# A minibinder against a Rap1a immunity protein domain

Target, a Rap1a immunity protein domain-containing protein from Pseudomonadota (possibly one domain of it): MRFRHRIPYRNLAGLVLALSAMAAQAQQPEVYRPITAKELLAGFMEGGLATWIQDPVQRSSLSTFMATAYVLGTADSVKGQQWCPGQDVRMERFSERVMDYLADLPQARQEESAAKIVAEALGKAYPCRR

Starting minibinder, 93 residues: MKELLEKHKGHSFFYLFIYKLVEFVGSFTDDDEVEALFEKLLEAVEESEDPDELMEKLKKQVKDYKEKNKDKPDEIVELFEKLLEAVHRRFLQ

Computed backbone of the complex, before any changes:
């Protein structure tokens, strides 16, 4: 059974708090630094953006949600400037291009800013006109 | 980074997001019938090759469950239905 460790339904507040944690990251005591491309991929795949969460299902899921929001925020920020999709491009279509780009990134570049790499991937897939 | 991606289904964070959403929301139920619903939802994500077909199948499975169990509404199922609609609007439109 895929749901071996069950969380009682009274933990619905936990769901709300988990989603709110994504908005609260700016409250961490240390100086903010941009995440790297390697960290973003680990965030999608291994719970790497939510390491303070002990439950593996909650950690993995929240981390994937945070990584997704990060990519979408980057896409919104650079649309029309670094990437120029048509009116019909949907998130599922560019998500594969981003993941493939991250997965194929040479090791020498894996410590570069995740936002820089995501914008690069989007721009190569959907270039702006000259 | 390649070996990390190969450990997971698909190369698309859209499908990964949906999978994790089903897994996450399903983790809050202690009702065996609701758990069985979420197991079927996970199977649908794993089997899908088309995002529009996936969204229709997930919505149908939730709708069918609610019709069969309309005398016993469940807040986890209701939450998931609303999240599915929000995801459809945000990610596929």
């Amino acid at each position: 059974m895929r749901f071996r460790h069950r969380i009682p339904y009274r933990n619905l507040a936990g769901l709300v708090l988990a989603l709110s944690a994504m908005a609260a990251q700016a409250q961490q005591p240390e100086v903010y630094r941009p995440i790297t491309a390697k960290e973003l991929l680990a965030g999608f795949m291994e719970g790497g953006l939510a390491t303070w969460i002990q439950d593996p299902v909650q950690r993995s899921s929240l981390s994937t949600f945070m990584a997704t929001a990060y990519v979408l925020g980057t896409a919104d920020s650079v649309k029309g400037q670094q990437w120029c999709p048509g009116q019909d491009v949907r998130m599922e279509r560019f998500s594969e291009r981003v993941m493939d780009y991250l997965a194929d990134l040479p090791q020498a570049r894996q410590e570069e800013s995740a936002a820089k790499i995501v914008a690069e991937a989007l721009g190569k897939a959907y270039p702006c006109r000259r | 980074m390649k070996e990390l991606l190969e450990k997971h289904k698909g190369h698309s964070f859209f499908y990964l997001f949906i999978y994790k959403l089903v897994e996450f929301v399903g983790s809050f139920t202690d009702d065996d019938e609701v758990e069985a619903l979420f197991e079927k939802l996970l199977e649908a994500v794993e089997e899908s090759e088309d995002p529009d077909e996936l969204m229709e199948k997930l919505k149908k499975q939730v709708k069918d469950y609610k019709e069969k169990n309309k005398d016993k509404p469940d807040e986890i199922v209701e939450l998931f239905e609303k999240l599915l609609e929000a995801v459809h609007r945000r990610f596929l439109q």

The site on the target was mostly helical. An apolar patch around Phe44, Met45, Phe65, Thr68 and Met99 was bordered by polar Ser60, Ser61 and Thr64 and by a charged stretch from Arg90 to Asp100. The starting binder laid helix 2 across the patch, while the end of its helix 5 met target Arg90, Met91 and Glu92.

All structures and outcomes here reflect a prediction model's view of the interface, not laboratory measurements. A script chose the swaps, applying each set to the running best.

## The central helix and nearby loops

The first design was F13Q + E75Y + F91Q + L92W. Binder Phe13 had nestled among target residues including Phe44, Thr68 and Met99, and Phe91 had paired backbones with target Met91. Binder Leu92 had touched target Arg90 and Glu92, while Glu75 had no lasting partner. The predicted effect was strongly negative. The pose shifted, binder Gln13 reached only target Ser95, Glu96 and Met99, and the backbone hydrogen bonds at binder positions 91 and 92 disappeared. Trading two interface rings for amides probably cost apolar burial.

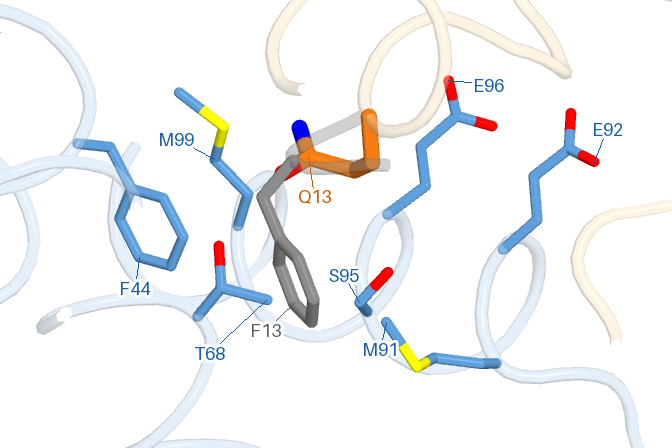
F13Q is shown with the old side chain in gray, the new one in orange, and target residues including Phe44, Thr68 and Met99 in blue. Only one of the repeated predictions is pictured each time, with dashes for its possible hydrogen bonds; the text counts only contacts that most of the models share.

In H8V + L16Q + F17T, binder Leu16 had rested on target Phe44 and Thr64, and Phe17 on target Phe65 and Thr68; His8, in a binder loop, had no regular contact. The design scored below the start. Binder Gln16 hydrogen-bonded to the backbone of target Phe44, and Thr17 to target Thr68. These bonds may not have repaid the lost packing, since polar groups must shed water to enter an interface.

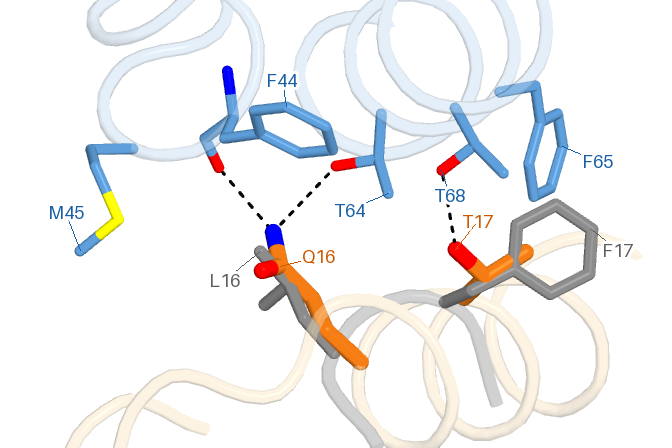
L16Q + F17T is shown beside target Phe44, Thr64, Phe65 and Thr68.

K20R changed a helix 2 lysine that had hydrogen-bonded to target Ser60 and Ser61 and lain against Thr64 and Phe65. The swap was expected to enhance affinity and gave the new running best. Binder Arg20 kept those neighbors and added hydrogen bonds to target Thr64 and the backbone of Met45. Its broad guanidinium group probably bridged acceptors that lysine's single amine could not reach together.

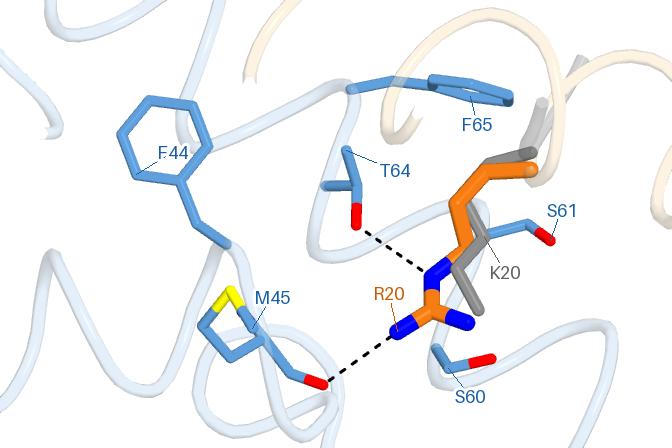
K20R is shown among target Met45, Ser60, Ser61, Thr64 and Phe65.

E49D shortened an acidic binder loop residue that had no lasting contact with the target. The design was inferior to the running best by the score. Asp49 found no partner either, but a backbone hydrogen bond from binder Gly10 to target Arg93 was lost. Nothing at the swapped position explained the result.

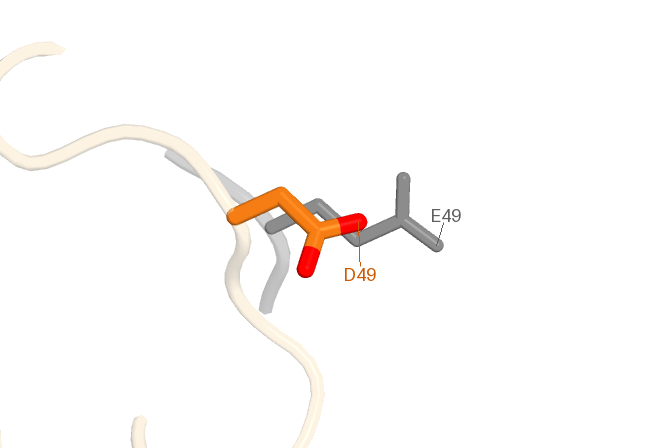
E49D is shown with no target residue near enough to draw.

E23Y replaced a helix 2 glutamate that had leaned on target Val57. It scored far below the running best. Binder Tyr23 also reached target Arg2 and Phe3, and binder Asp32 and Glu35 formed salt bridges with target Arg6. Meanwhile, backbone hydrogen bonds from binder Gly10, Ser12 and Phe13 to target Arg93 or Glu96 vanished. Engaging the target's N-terminus apparently made a poor trade for those bonds at the main site.

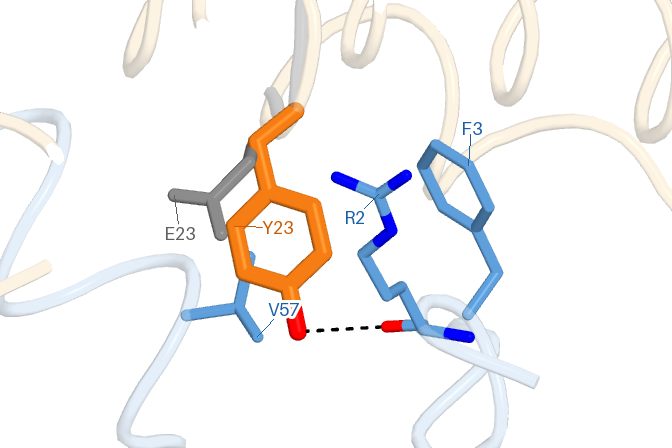
E23Y is shown near target Arg2, Phe3 and Val57, with the old binder laid onto the new pose.

## The apolar patch and the surrounding helices

S12N + F13S + L21F + L92M spanned the interface. Binder Ser12 had bonded to target Glu96, Phe13 had filled the apolar patch, Leu21 had touched target Phe65, and Leu92 had met target Arg90 and Glu92. A large reduction in affinity was expected. Binder Ser13 hydrogen-bonded to target Ser95 and Glu96 but no longer reached Phe44 or Thr68, and binder Met92 lacked the backbone bond to target Arg90. The vacated patch was a plausible cause, though not an isolated one.

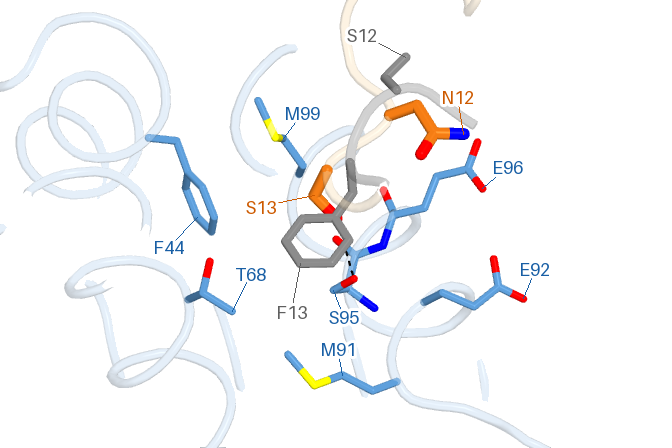
S12N + F13S is shown with target Phe44, Thr68, Ser95, Glu96 and Met99.

Before L5F + F17L + L92F, binder Leu5 had touched target Met45, Phe17 had covered target Phe65 and Thr68, and Leu92 had lain on target Arg90 and Glu92. The predicted effect was negative. Binder Phe5 kept its partner, but Leu17 fell short of target Thr68 and Phe92 stopped packing against target Arg90. Binder Asp52 lost its salt bridge to that arginine, and Phe91 its backbone pairing with target Met91. Either thinner packing or the disturbed C-terminal contacts could have been responsible.

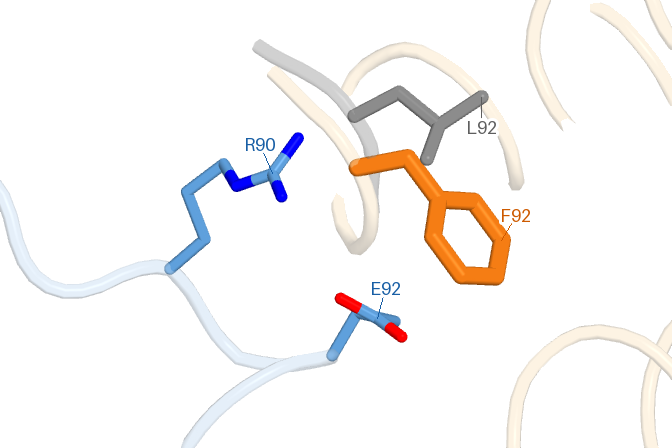
L92F is shown beside target Arg90 and Glu92, with the old binder superposed on the new pose.

K57T + I76T + V87A altered binder helices 4 and 5 at positions with no persistent target contact. The design was superior by the score and became the running best, retaining K20R. The new residues also stayed off the target, while binder Pro51 and Phe91 gained contact with target Glu92 and Phe13 and Leu16 of the binder each lost some packing. Smaller side chains may have let the helices settle differently, but no single swap could be credited.

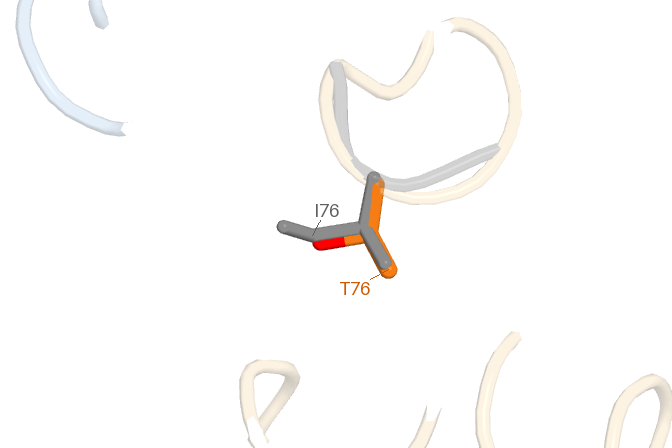
I76T is shown with the old binder laid onto the new pose and no target residue close enough to draw.

Next came F13Y + L16W + S27D + K82W. Binder Phe13 and Leu16 had shared target Phe44, Ser27 had grazed target Val57 and Gln58, and Lys82 had no regular partner. The design scored far below the running best. Binder Tyr13 hydrogen-bonded to target Thr68, and Trp16 to the backbone of target Phe44, but binder Arg20 lost its bonds to the target backbone. Binder Asp27 also came near target Asp55. Crowding around the arginine and repulsion between the acids were both plausible costs.

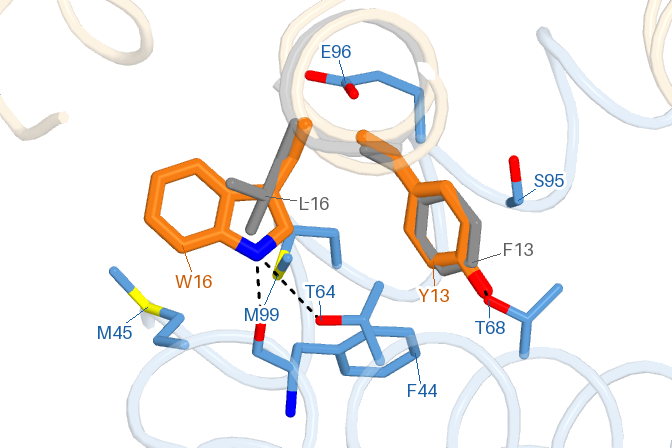
F13Y + L16W is shown against target Phe44, Met45, Thr64 and Thr68.

## The charged stretch and the periphery

In S12R + E43D + H88D + R89K, only binder Ser12 had engaged the target, hydrogen-bonding to its Glu96 from the start of helix 2. The predicted effect was positive, and all four swaps entered the running best. Binder Arg12 kept the backbone bond, formed salt bridges with target Glu96 and Asp100, and lay against Met99. A long cationic side chain probably suited this acidic edge, although the other swaps, still out of contact, may have contributed.

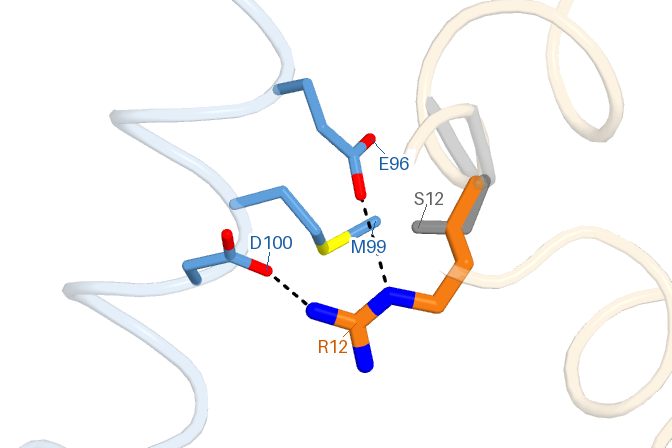
S12R is shown with target Glu96, Met99 and Asp100.

L21V + F24M + F91M + Q93K involved binder Leu21 and Phe24, which had both rested on target Phe65. Binder Phe91 had paired backbones with target Met91 and Glu92, and Gln93 had brushed target Arg90. The design was far inferior by the score. The replacements kept the same neighbors, but the backbone pairing was gone, as was the salt bridge from binder Arg12 to target Glu96. Smaller or more flexible side chains may have fitted the same surfaces less snugly.

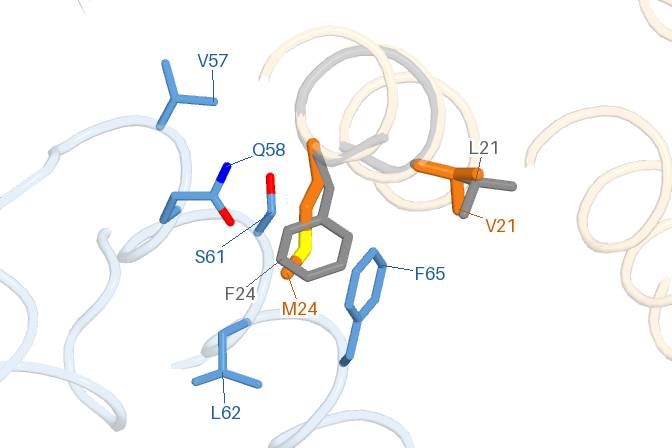
L21V + F24M is shown near target Gln58, Ser61 and Phe65, with the old binder overlaid on the new pose.

Q61A trimmed a glutamine in binder helix 4 that had no sustained target contact. It scored about level with the running best and was not kept. Alanine made no contact either, suggesting that this side chain mattered little to the interface.

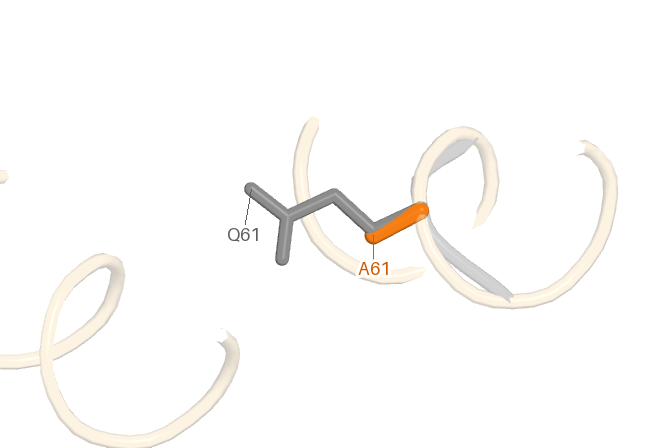
Q61A is shown without target residues, none being close enough to draw.

Q93W enlarged the binder's last residue, which had only skimmed target Arg90. The swap was expected to reduce affinity. Trp93 packed against that arginine, but the pose moved: binder Arg12 lost its salt bridge to target Glu96, Leu16 left target Met45, and Pro51 left target Glu92. Accommodating the indole seemed to cost more elsewhere than it gained locally.

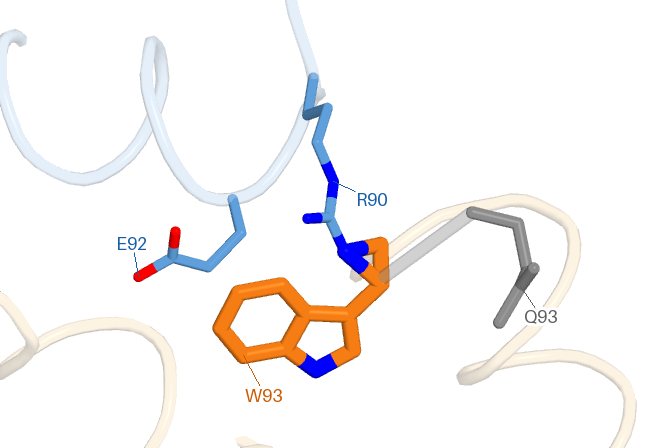
Q93W is shown beside target Arg90 and Glu92, with the old binder laid onto the new pose.

I18M changed a residue of binder helix 2 with no consistent target partner. The predicted effect was roughly neutral, so the running best stood. Met18 likewise stayed out of contact, which probably explained why either apolar side chain served.

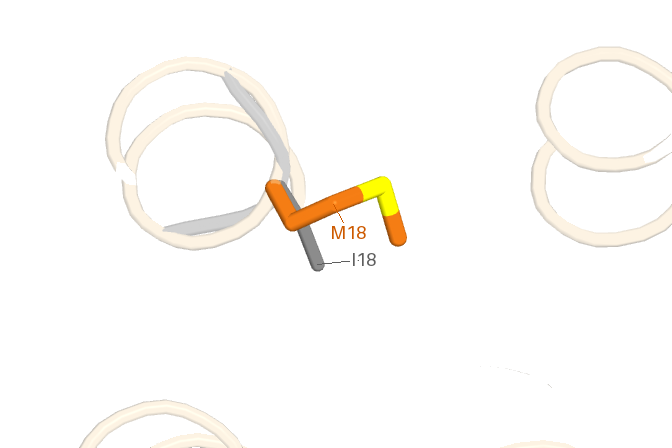
I18M is shown with no target residue within drawing range.

## Helix 2 from end to end

In L5Y + H11D + F13Y + L92Q, binder Leu5 had touched target Met45, and His11 had hydrogen-bonded to target Glu92 and Arg93. Binder Phe13 had occupied the apolar patch, and Leu92 had met target Arg90 and Glu92. The design scored far below the running best. The binder could not be placed reliably, so there were no trustworthy new contacts to explain the result.

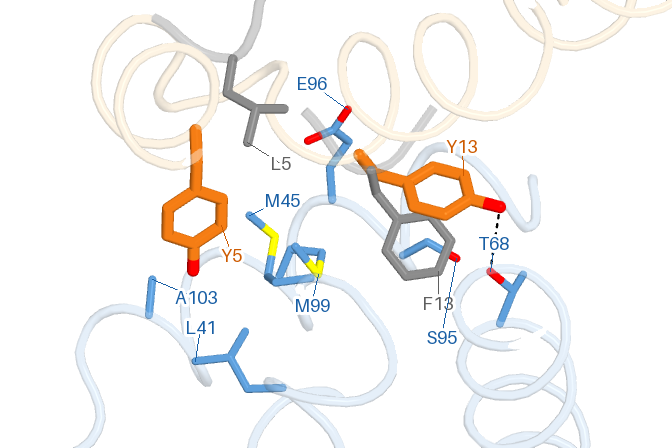
L5Y + F13Y is shown with target Leu41, Met45, Thr68 and Met99.

F14K + S27V + Q93E replaced binder Phe14, which had lain on target Glu92, and two residues with glancing contacts: Ser27 near target Val57 and Gln58, and Gln93 near target Arg90. The predicted effect was negative. Binder Lys14 still touched target Glu92, and Val27 packed more fully against its neighbors, but the pose shifted. Binder His11 lost its bond to target Glu92, and Arg12 its salt bridge to target Glu96, which may have outweighed the added packing.

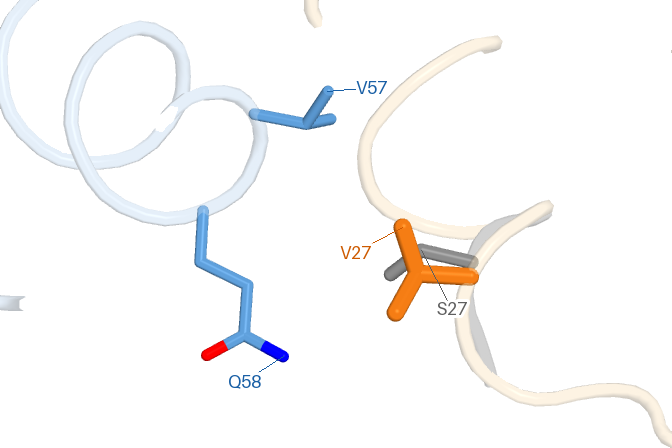
S27V is shown next to target Val57 and Gln58.

F17Y + R20H + S27Q + F28Y ran along helix 2. Binder Phe17 had covered target Phe65 and Thr68, and Arg20 had bonded to target Met45, Ser60, Ser61 and Thor64; binder Ser27 and Phe28 had grazed target Gln58. The design was inferior by the score. Binder Tyr17 kept its packing, and Gln27 and Tyr28 reached the target's N-terminal segment, but His20 hydrogen-bonded only to target Ser61. Histidine was probably too short to reproduce arginine's network.

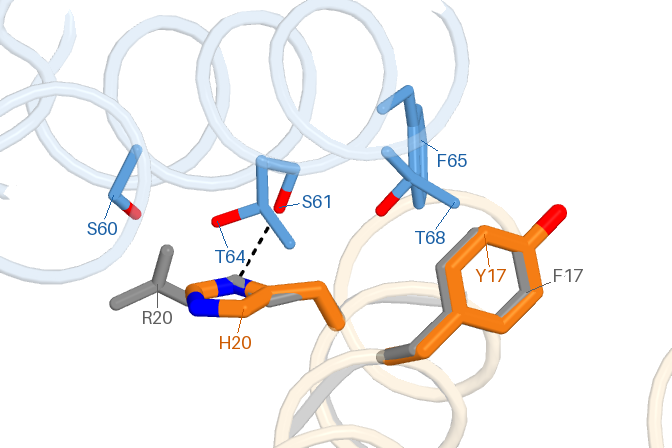
F17Y + R20H is shown with target Ser60, Ser61, Thr64, Phe65 and Thr68, the old binder superposed on the new pose.

R20Q + F28Q + F91R changed the same bridging arginine, binder Phe28 at the fringe of target Gln58, and binder Phe91, the backbone partner of target Met91 and Glu92. It was expected to reduce affinity greatly. In a shifted pose, binder Gln20 hydrogen-bonded only to target Thr64, and Arg91 made just a backbone bond to target Arg90. Binder Gly10 and His11 also lost their hydrogen bonds. Disturbing two separate anchors together probably accounted for the size of the drop.

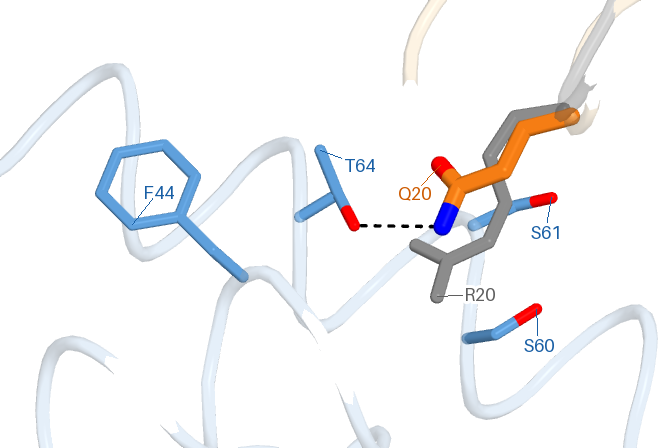
R20Q is shown near target Phe44, Ser60, Ser61 and Thr64, with the old binder laid onto the new pose.

## The whole interface

The best design overall combined K20R, then K57T + I76T + V87A, then S12R + E43D + H88D + R89K. It scored far above the start, and its interface was predicted with confidence.

Final sequence: MKELLEKHKGHRFFYLFIYRLVEFVGSFTDDDEVEALFEKLLDAVEESEDPDELMETLKKQVKDYKEKNKDKPDETVELFEKLLEAADKRFLQ

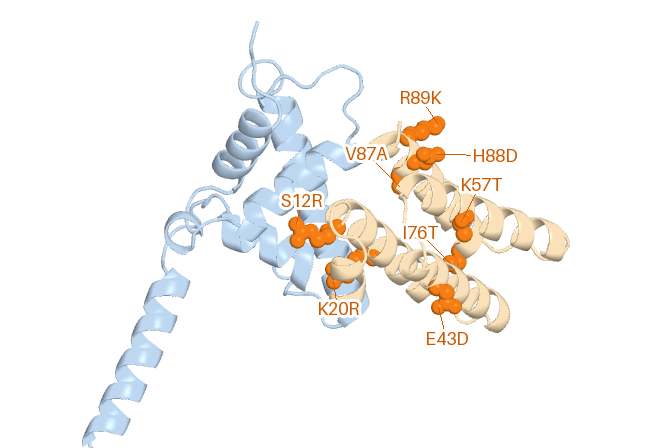
The final complex is shown with the target in pale blue, the binder in pale orange, and side chains that differ from the start as orange spheres.

The predictions favored an apolar face on binder helix 2: Phe13 against target Phe44, Thr68 and Met99, Leu16 against target Phe44 and Met45, and binder Phe17, Leu21 and Phe24 around target Phe65. Arginines flanked this face. Binder Arg20, the only gain traced to a single swap, supplied a long hydrogen-bond donor for target Thr64 and nearby backbone. Binder Arg12 matched target Glu96 and Asp100, though it was tested only with other swaps. At a second anchor, apolar Phe91 and Leu92 of the binder packed and made backbone bonds along target Arg90 to Glu92, with acidic binder Asp52 pairing with that arginine.

The predictions disfavored every design that replaced binder Phe13 or Phe91, always by a wide margin, although neither was changed alone. They also ran against designs with polar substitutes on the apolar face, shorter side chains at binder position 20, or a bulky ring at binder position 23 or 93. New contacts at the rim, including those with the target's N-terminus, were not favored when they came at the expense of bonds in the main site.